Antibody Fv substitutions against ribosomal protein bS6

The target is bS6, a protein of the small ribosomal subunit, from a Chloroflexota bacterium.

Target sequence: MRDYELLYIVHPQVDQEGLTAVIEEVKALIESTGGAVHKVEPWGLRRLAYPIQKVREGQYVLMQIGLDPQGVTEVKRGLKLKELIIRHLIVRMNE

The site combines helical surfaces, around target L29 and L81, with neighbouring loops that include target H11 to D15 and K82 to I85. The binder is an antibody Fv.

Starting design: VH: EVQLVESGGGVVQPGGSLRLSCAASGFTSNVISSHWVRQAPGKGLEWVSVIKKYSGYTYYADSVKGRFSISRDDSKNSLYLQMNSLRTEDTALYYCAKDPMTPTSTGRYRYTNKMVWGQGTTVTVSS VL: QSVLTQPPSASGTPGQRVTISCSGSSSNIGVFYVNWYQQLPGTAPKLLIYSNSNRPSGVPDRFSGSKSGTSASLAISGLQSEDEADYYCAARDISSPWVFGGGTKLTVL

Co-folded model of the target and the binder:
């Protein structure tokens, strides 16, 4: 199991209850691959580098996670299917 | 308040093609994904395809992957399903469904799984 | 071969309480909201319950939903003849936008 940072961006208009639900769904996705979530850091509303469909901002969430290398592909696929996630990035952490 | 009307169904031979349309009316700005769901005669509901509003990602059930293509035209407030290489097992009533966020009292939104469905359009694949 | 498992049929008499079960897994019901749909013959599915237990406007309070672990339940109290229909549970899944139960045909005797 290797350590990664996962950054994902949630729709800017989603309320706090909805944001919490997305976070729990992402945790469930990671755990379904045998991975682990070590830390969750909501960063709040921030500007996008590039607008997406009239959306200029999003709610950023950072996670520190553990995944097997094969689990990375499965998590990326599942994140693409999440209704409220407009962008994501997974980067391996430095040791 | 979004209302959905499907069209474009019909009778075709195996190997043929059809294009289904779904016209949406009413308020659609809070829709985050659009779906096709089908129901074969005497059978249950089967999800077919989705197109997500913001990412543009499309995804298909394995039974239709490579044969069906979902698309949208925002200027016409319309959703489409291009169906190619049709098989007899594709015979079904095809529903358009849209997944909106629900407004809250604070002027923000919450995702609550309140899908809106059309009445369906019938596709029959037979020789 | 539905992803969610429902009994194929259920029955009751007017005034009775009937429950319809929906069994899933940790990849769907265990972590996602459950919806219930009512389908009268020849009509589109109608949303009956959303987000596990909420009723849309116009759905009588004799319909209730609940979720425990990887299972969900629809209860209909005070059964009426117009409740005769097919009932479907639905949920999101980690690997699919929507998965459905096979449906339960409710007969009012």

Binder residues are marked HC for the heavy chain or LC for the light chain, and are numbered sequentially along each chain. All the structures and binding effects described here are computed, and none is measured. Each round makes one substitution in the incumbent, the best design so far, and is judged against it.

1. HC Y59N, in CDR-H2, is predicted to impair binding. The tyrosine lies against target L81, whereas the asparagine cannot be placed with confidence. A short polar amide is a poor substitute for an aromatic ring beside a leucine, so lost hydrophobic contact is the likely cost. The starting design remains the incumbent.

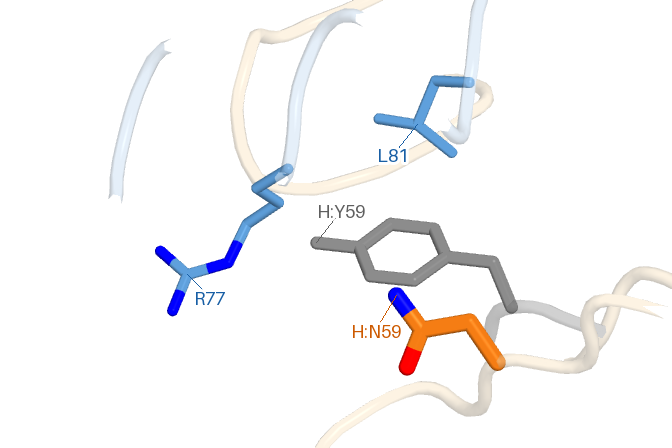
HC Y59N is shown with target R77 and L81, with the old side chain in gray, the new one in orange and target residues in blue. Throughout, dashed lines are the polar contacts of just the one model drawn; a bond that most other predictions lack is treated as absent in the text.

2. LC F32Q, in CDR-L1, is predicted to improve binding. The phenylalanine rests on target K82, while the glutamine only grazes K82 and target E25. A polar amide may suit these charged neighbours better than a phenyl ring does, although such light contacts do not by themselves explain the gain. LC F32Q is carried forward.

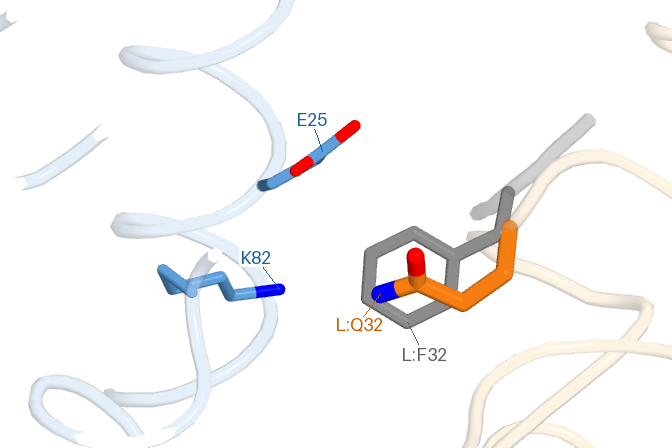
LC F32Q is shown beside target E25 and K82.

3. HC R108F, in CDR-H3, is predicted to impair binding severely. The arginine hydrogen bonds to the backbone of target P12 and V14 and lies against target Q13 and D15. The phenylalanine has no well-defined position. Its ring cannot donate hydrogen bonds to backbone carbonyls as a guanidinium group can, which probably costs CDR-H3 an anchor on this target loop. The arginine stays.

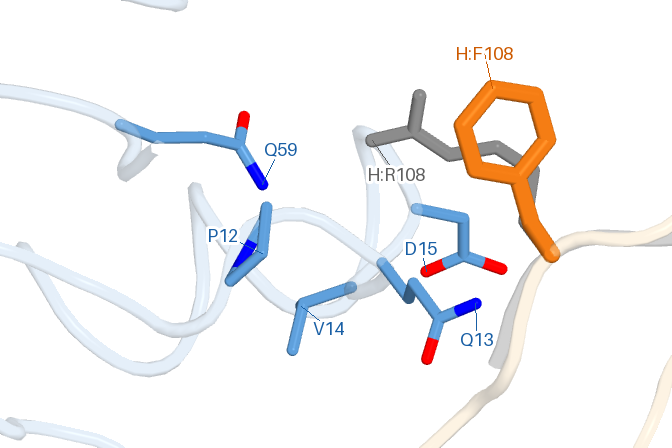
HC R108F is shown with target P12, Q13, V14, D15 and Q59.

4. With HC Y57Q, in CDR-H2, the prediction is a large impairment of binding. The tyrosine covers target K80 and L81, but the glutamine merely brushes K80. Elsewhere, HC K52 gains a hydrogen bond to the backbone of target I85, and HC Y59 gains contact with target K80. These apparently cannot replace a broad ring lying across the leucine and the aliphatic part of the lysine. The incumbent is unchanged.

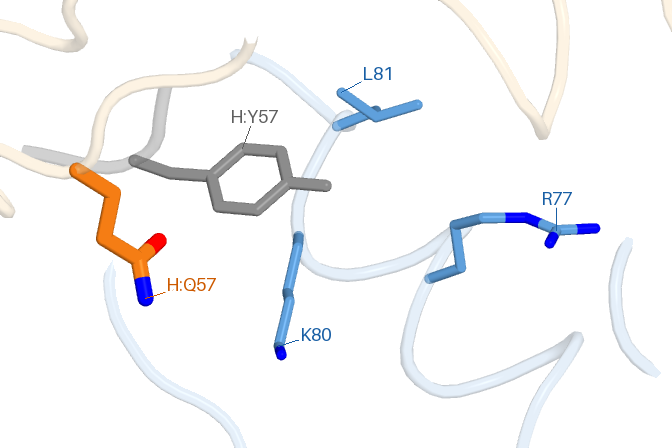
HC Y57Q is shown near target R77, K80 and L81.

5. HC S33G, in CDR-H1, is predicted to impair binding sharply. The serine hydrogen bonds to target E83, and the glycine still does so through its backbone. HC H35 gains a hydrogen bond to the same glutamate and HC I32 gains contact with target L84, while HC R110 loses its packing on target E17 and HC Y111 its packing on target E83. This mixed exchange does not clearly account for so large an effect. Loss of the hydroxyl and a more flexible loop may both contribute. The serine is kept.

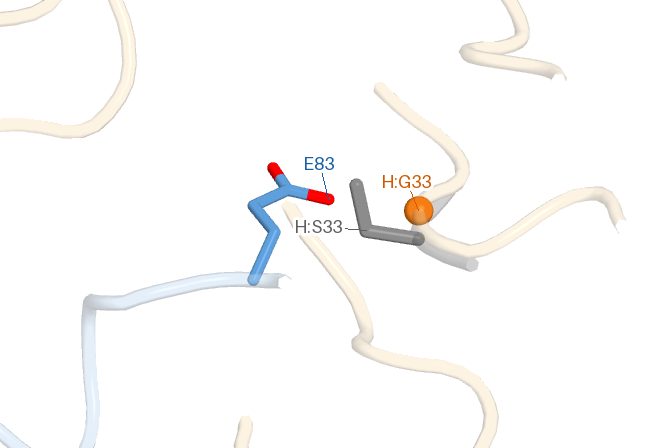
HC S33G is shown with target E83.

6. LC I94A, in CDR-L3, is predicted to impair binding. The isoleucine meets L29 on a target helix. Alanine gives up that contact and makes only glancing ones with target R77 and L81. A methyl group is probably too short to bury the leucine surface, and the incumbent stands.

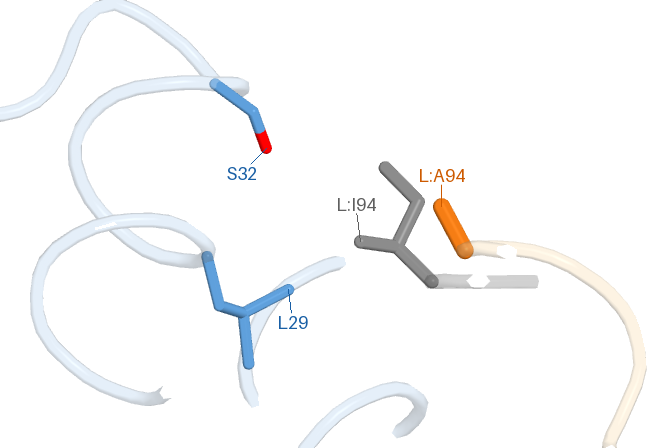
LC I94A is shown beside target L29 and S32.

7. At the same position, LC I94F is predicted to improve binding. The phenylalanine keeps the isoleucine's contact with target L29 and extends it to target A28 and S32. The larger, flatter side chain seems to cover more of the helix face, enough to outweigh the loss of HC R110 packing on target E17. LC I94F joins LC F32Q in the incumbent.

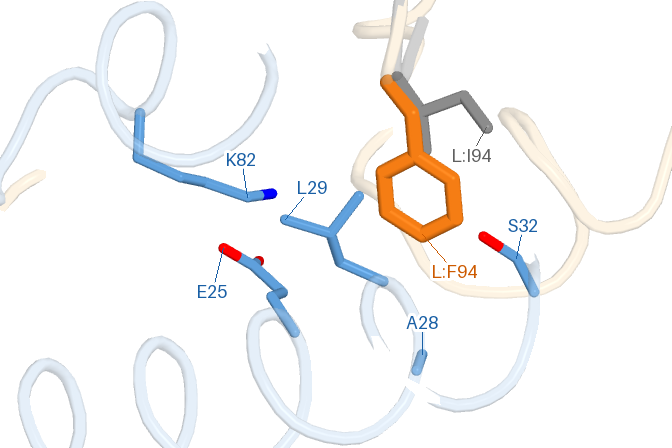
LC I94F is shown with target E25, A28, L29, S32 and K82.

8. HC K53M, in CDR-H2, leaves predicted binding essentially unchanged. Lysine and methionine each just skim target Q53, and the neighbouring HC Y54 loses its packing on that glutamine. The position appears peripheral, with little depending on its positive charge. The substitution is not adopted.

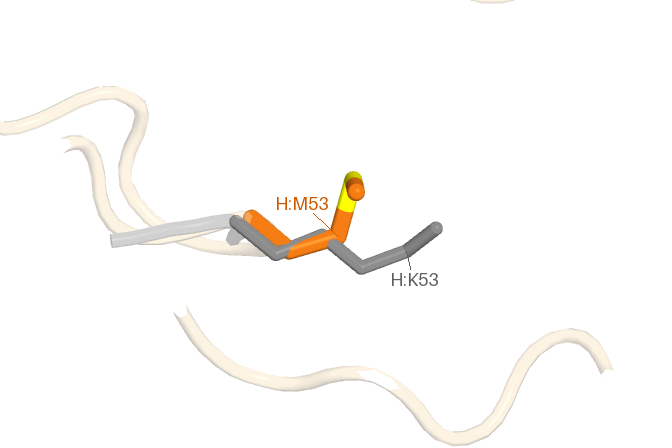
HC K53M is shown with no target residue close enough to be drawn.

9. LC F94V is predicted to impair binding greatly. The ring's contacts with target A28, L29 and S32 disappear, and the valine only grazes target G78 and L81. HC R108 gains packing on target D15, without rescuing the design. Since valine is also nonpolar, the result suggests that this position needs reach as well as hydrophobicity. The phenylalanine stays.

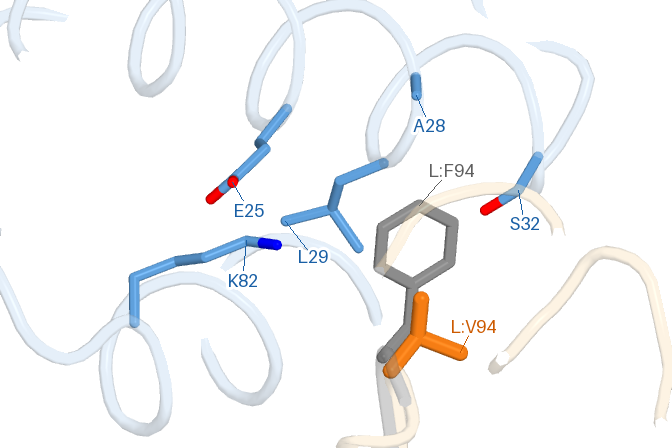
LC F94V is shown with target E25, A28, L29, S32 and K82.

10. HC D99A, in CDR-H3, has no appreciable effect on predicted binding. The aspartate sits close to the like charge of target E83, while the alanine hardly contacts it, and HC R108 gains packing on target D15. One might expect a benefit from removing the repulsion. It may be weak to begin with, or offset by some role of the aspartate within the loop, but the contacts do not settle this. The incumbent keeps its aspartate.

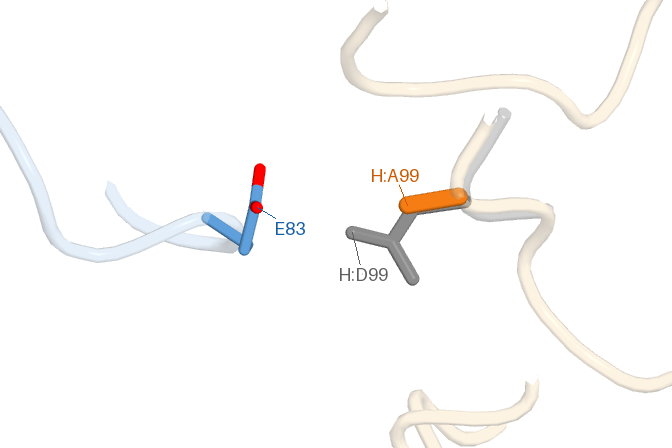
HC D99A is shown beside target E83.

11. HC Y57N is predicted to impair binding severely. Where the tyrosine lies across target K80 and L81, the asparagine makes no persistent contact. HC Y59 gains a hydrogen bond to the backbone of target K80 but loses its packing on target R77. Both amides tried at HC 57 fare badly, which points to the broad aromatic surface as the useful feature. The tyrosine is retained.

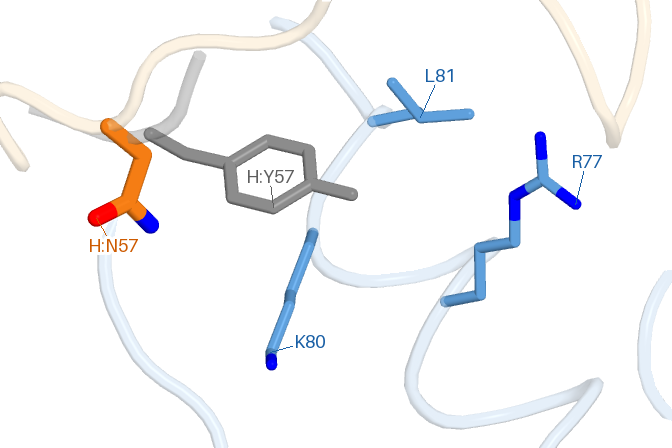
HC Y57N is shown with target R77, K80 and L81.

12. For HC V50L, in CDR-H2, predicted binding is about the same. The valine has no consistent contact with the target, and the longer leucine only just reaches target L81. HC R108 again picks up target D15. The extra carbon probably buries too little surface to matter, and the valine remains.

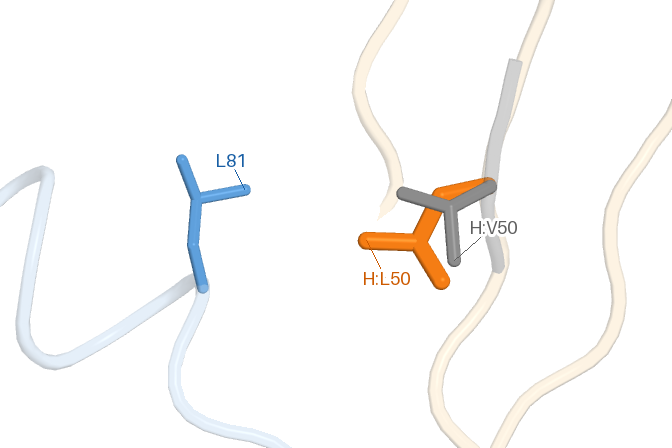
HC V50L is shown near target L81.

13. HC Y109G, in CDR-H3, is predicted to leave binding much as it is. The tyrosine packs against target Q13 and also makes a main-chain hydrogen bond to that residue's backbone. Glycine loses the packing but preserves the hydrogen bond. Since a whole ring can go at so little cost, this position seems to work mainly through its backbone. With no gain, the incumbent is kept.

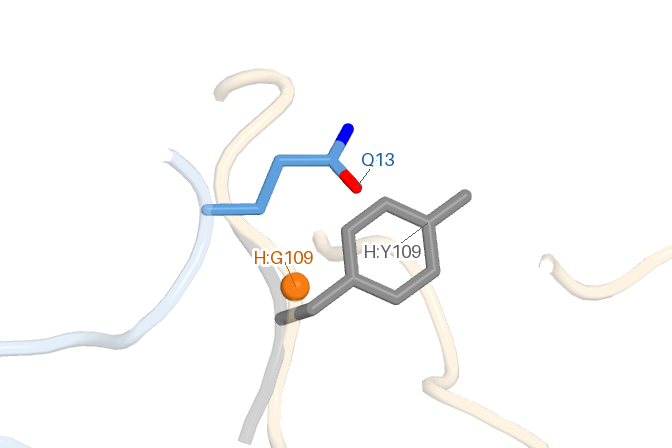
HC Y109G is shown with target Q13.

14. LC F94T is predicted to impair binding by a wide margin. Like valine, threonine gives up target A28, L29 and S32 for marginal contact with target G78 and L81. The two side chains share a short, branched shape but differ in polarity, so their similar outcomes suggest that failure to reach the target L29 patch is the main problem. The phenylalanine stays.

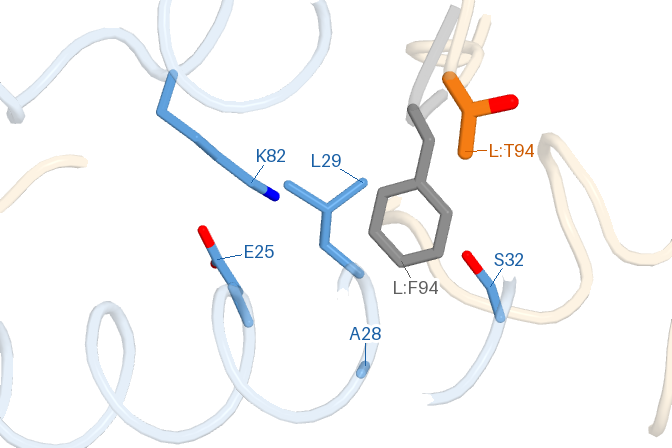
LC F94T is shown with target E25, A28, L29, S32 and K82.

15. LC S95F, in CDR-L3, is predicted to improve binding. The serine only brushes target R77 and L81. The phenylalanine settles against target L29, E74 and R77, and its backbone hydrogen bonds to R77. In CDR-H3, HC R108 gains packing on target D15 and HC R110 on target E17. The new ring probably fills space between the target helices, using the leucine and the aliphatic stems of the charged residues as its seat. LC S95F enters the incumbent.

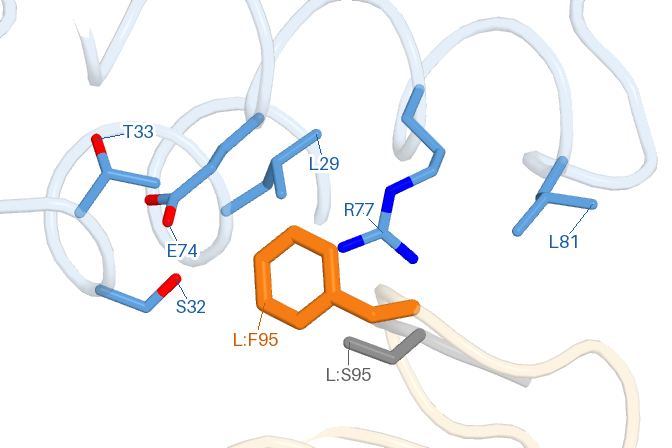
LC S95F is shown among target L29, S32, T33, E74, R77 and L81.

16. HC K52L, in CDR-H2, makes little difference to predicted binding. The lysine hydrogen bonds to the backbone of target K80 and K82 and lies against target E83. Leucine loses those bonds, keeps the E83 contact and adds one with target L81. Around it, HC I32 gains packing on target L84 and HC S33 on target E83. Meanwhile HC Y59 loses packing on target R77, HC Y111 loses it on target E83, and LC Q32 loses a hydrogen bond to target K82. New nonpolar contact may roughly balance these losses. The lysine is retained.

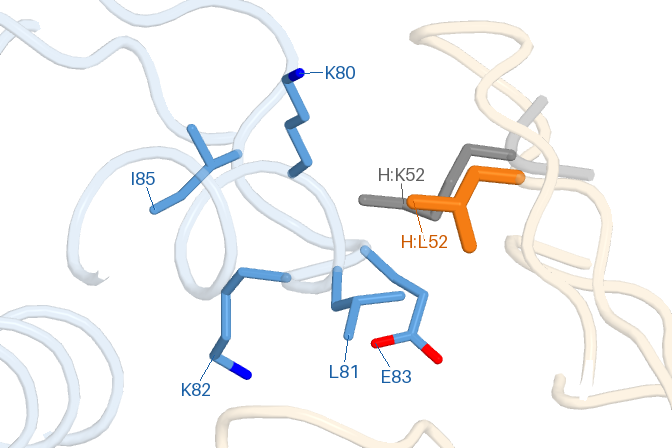
HC K52L is shown with target K80, L81, K82, E83 and I85.

17. HC Y109I is predicted to impair binding. The isoleucine preserves the main-chain hydrogen bonds that the tyrosine makes to target Q13 and D15 in this incumbent, and it contacts target V14 as well as Q13. The losses fall on its neighbours: HC R108 no longer hydrogen bonds to the backbone of target P12, and HC R110 no longer packs against target D15 and E17. Given that glycine is tolerated here, the likely cause is a β-branched side chain disturbing the loop, more than the absence of the ring. The incumbent stands.

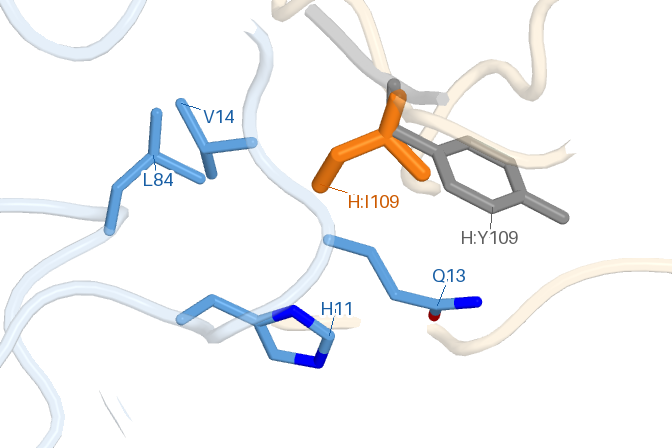
HC Y109I is shown with target H11, Q13, V14 and L84.

The best design is the incumbent from round 15, which carries LC F32Q, LC I94F and LC S95F with an unchanged heavy chain. It is predicted to bind far better than the starting design, and its interface is modelled with confidence.

Final design: VH: EVQLVESGGGVVQPGGSLRLSCAASGFTSNVISSHWVRQAPGKGLEWVSVIKKYSGYTYYADSVKGRFSISRDDSKNSLYLQMNSLRTEDTALYYCAKDPMTPTSTGRYRYTNKMVWGQGTTVTVSS VL: QSVLTQPPSASGTPGQRVTISCSGSSSNIGVQYVNWYQQLPGTAPKLLIYSNSNRPSGVPDRFSGSKSGTSASLAISGLQSEDEADYYCAARDFFSPWVFGGGTKLTVL

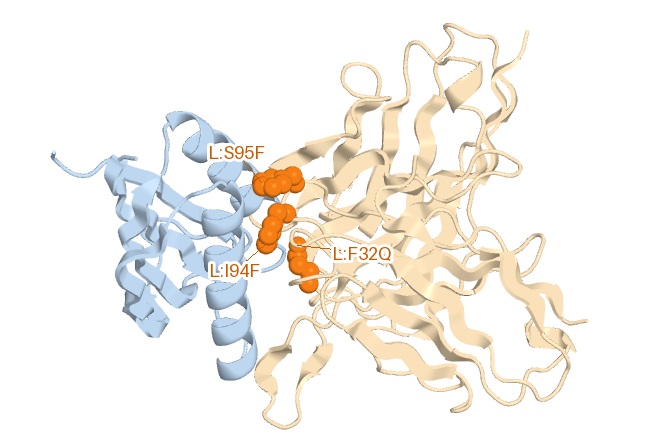
The final complex is shown with the target in pale blue, the binder in pale orange and the side chains that differ from the start as orange spheres.

Against this target, the predictions favor aromatic side chains on the helical surfaces. LC F94 covers target A28, L29 and S32, and LC F95 bridges from target L29 to E74 and R77. HC Y57 and HC Y59 lie over target L81, reaching target K80 and R77 respectively. HC Y54, HC M101 and HC Y111 add packing around target H11 and L84, although no round tests them.

On the target's loops, the predictions favor polar partners. These are arginine at HC 108 for the backbone of target P12 to V14, and glutamine at LC 32, which hydrogen bonds to target K82 in the final model. HC 109 appears to need a residue that leaves its backbone pairing and the flanking arginines undisturbed, including the untested HC R110, which forms salt bridges with target D15 and E17. Serine is favored over glycine at HC 33, even though its hydrogen bond to target E83 is not seen in the final model.

The changes to avoid, on these predictions, are short side chains at LC 94, amides in place of the tyrosines at HC 57 and 59, phenylalanine at HC 108, glycine at HC 33 and isoleucine at HC 109. The substitutions tried at HC 50, 52, 53 and 99 are tolerated but bring no expected benefit. The most readily explained gains in predicted binding come from large rings in CDR-L3 that reach the helical patch around target L29.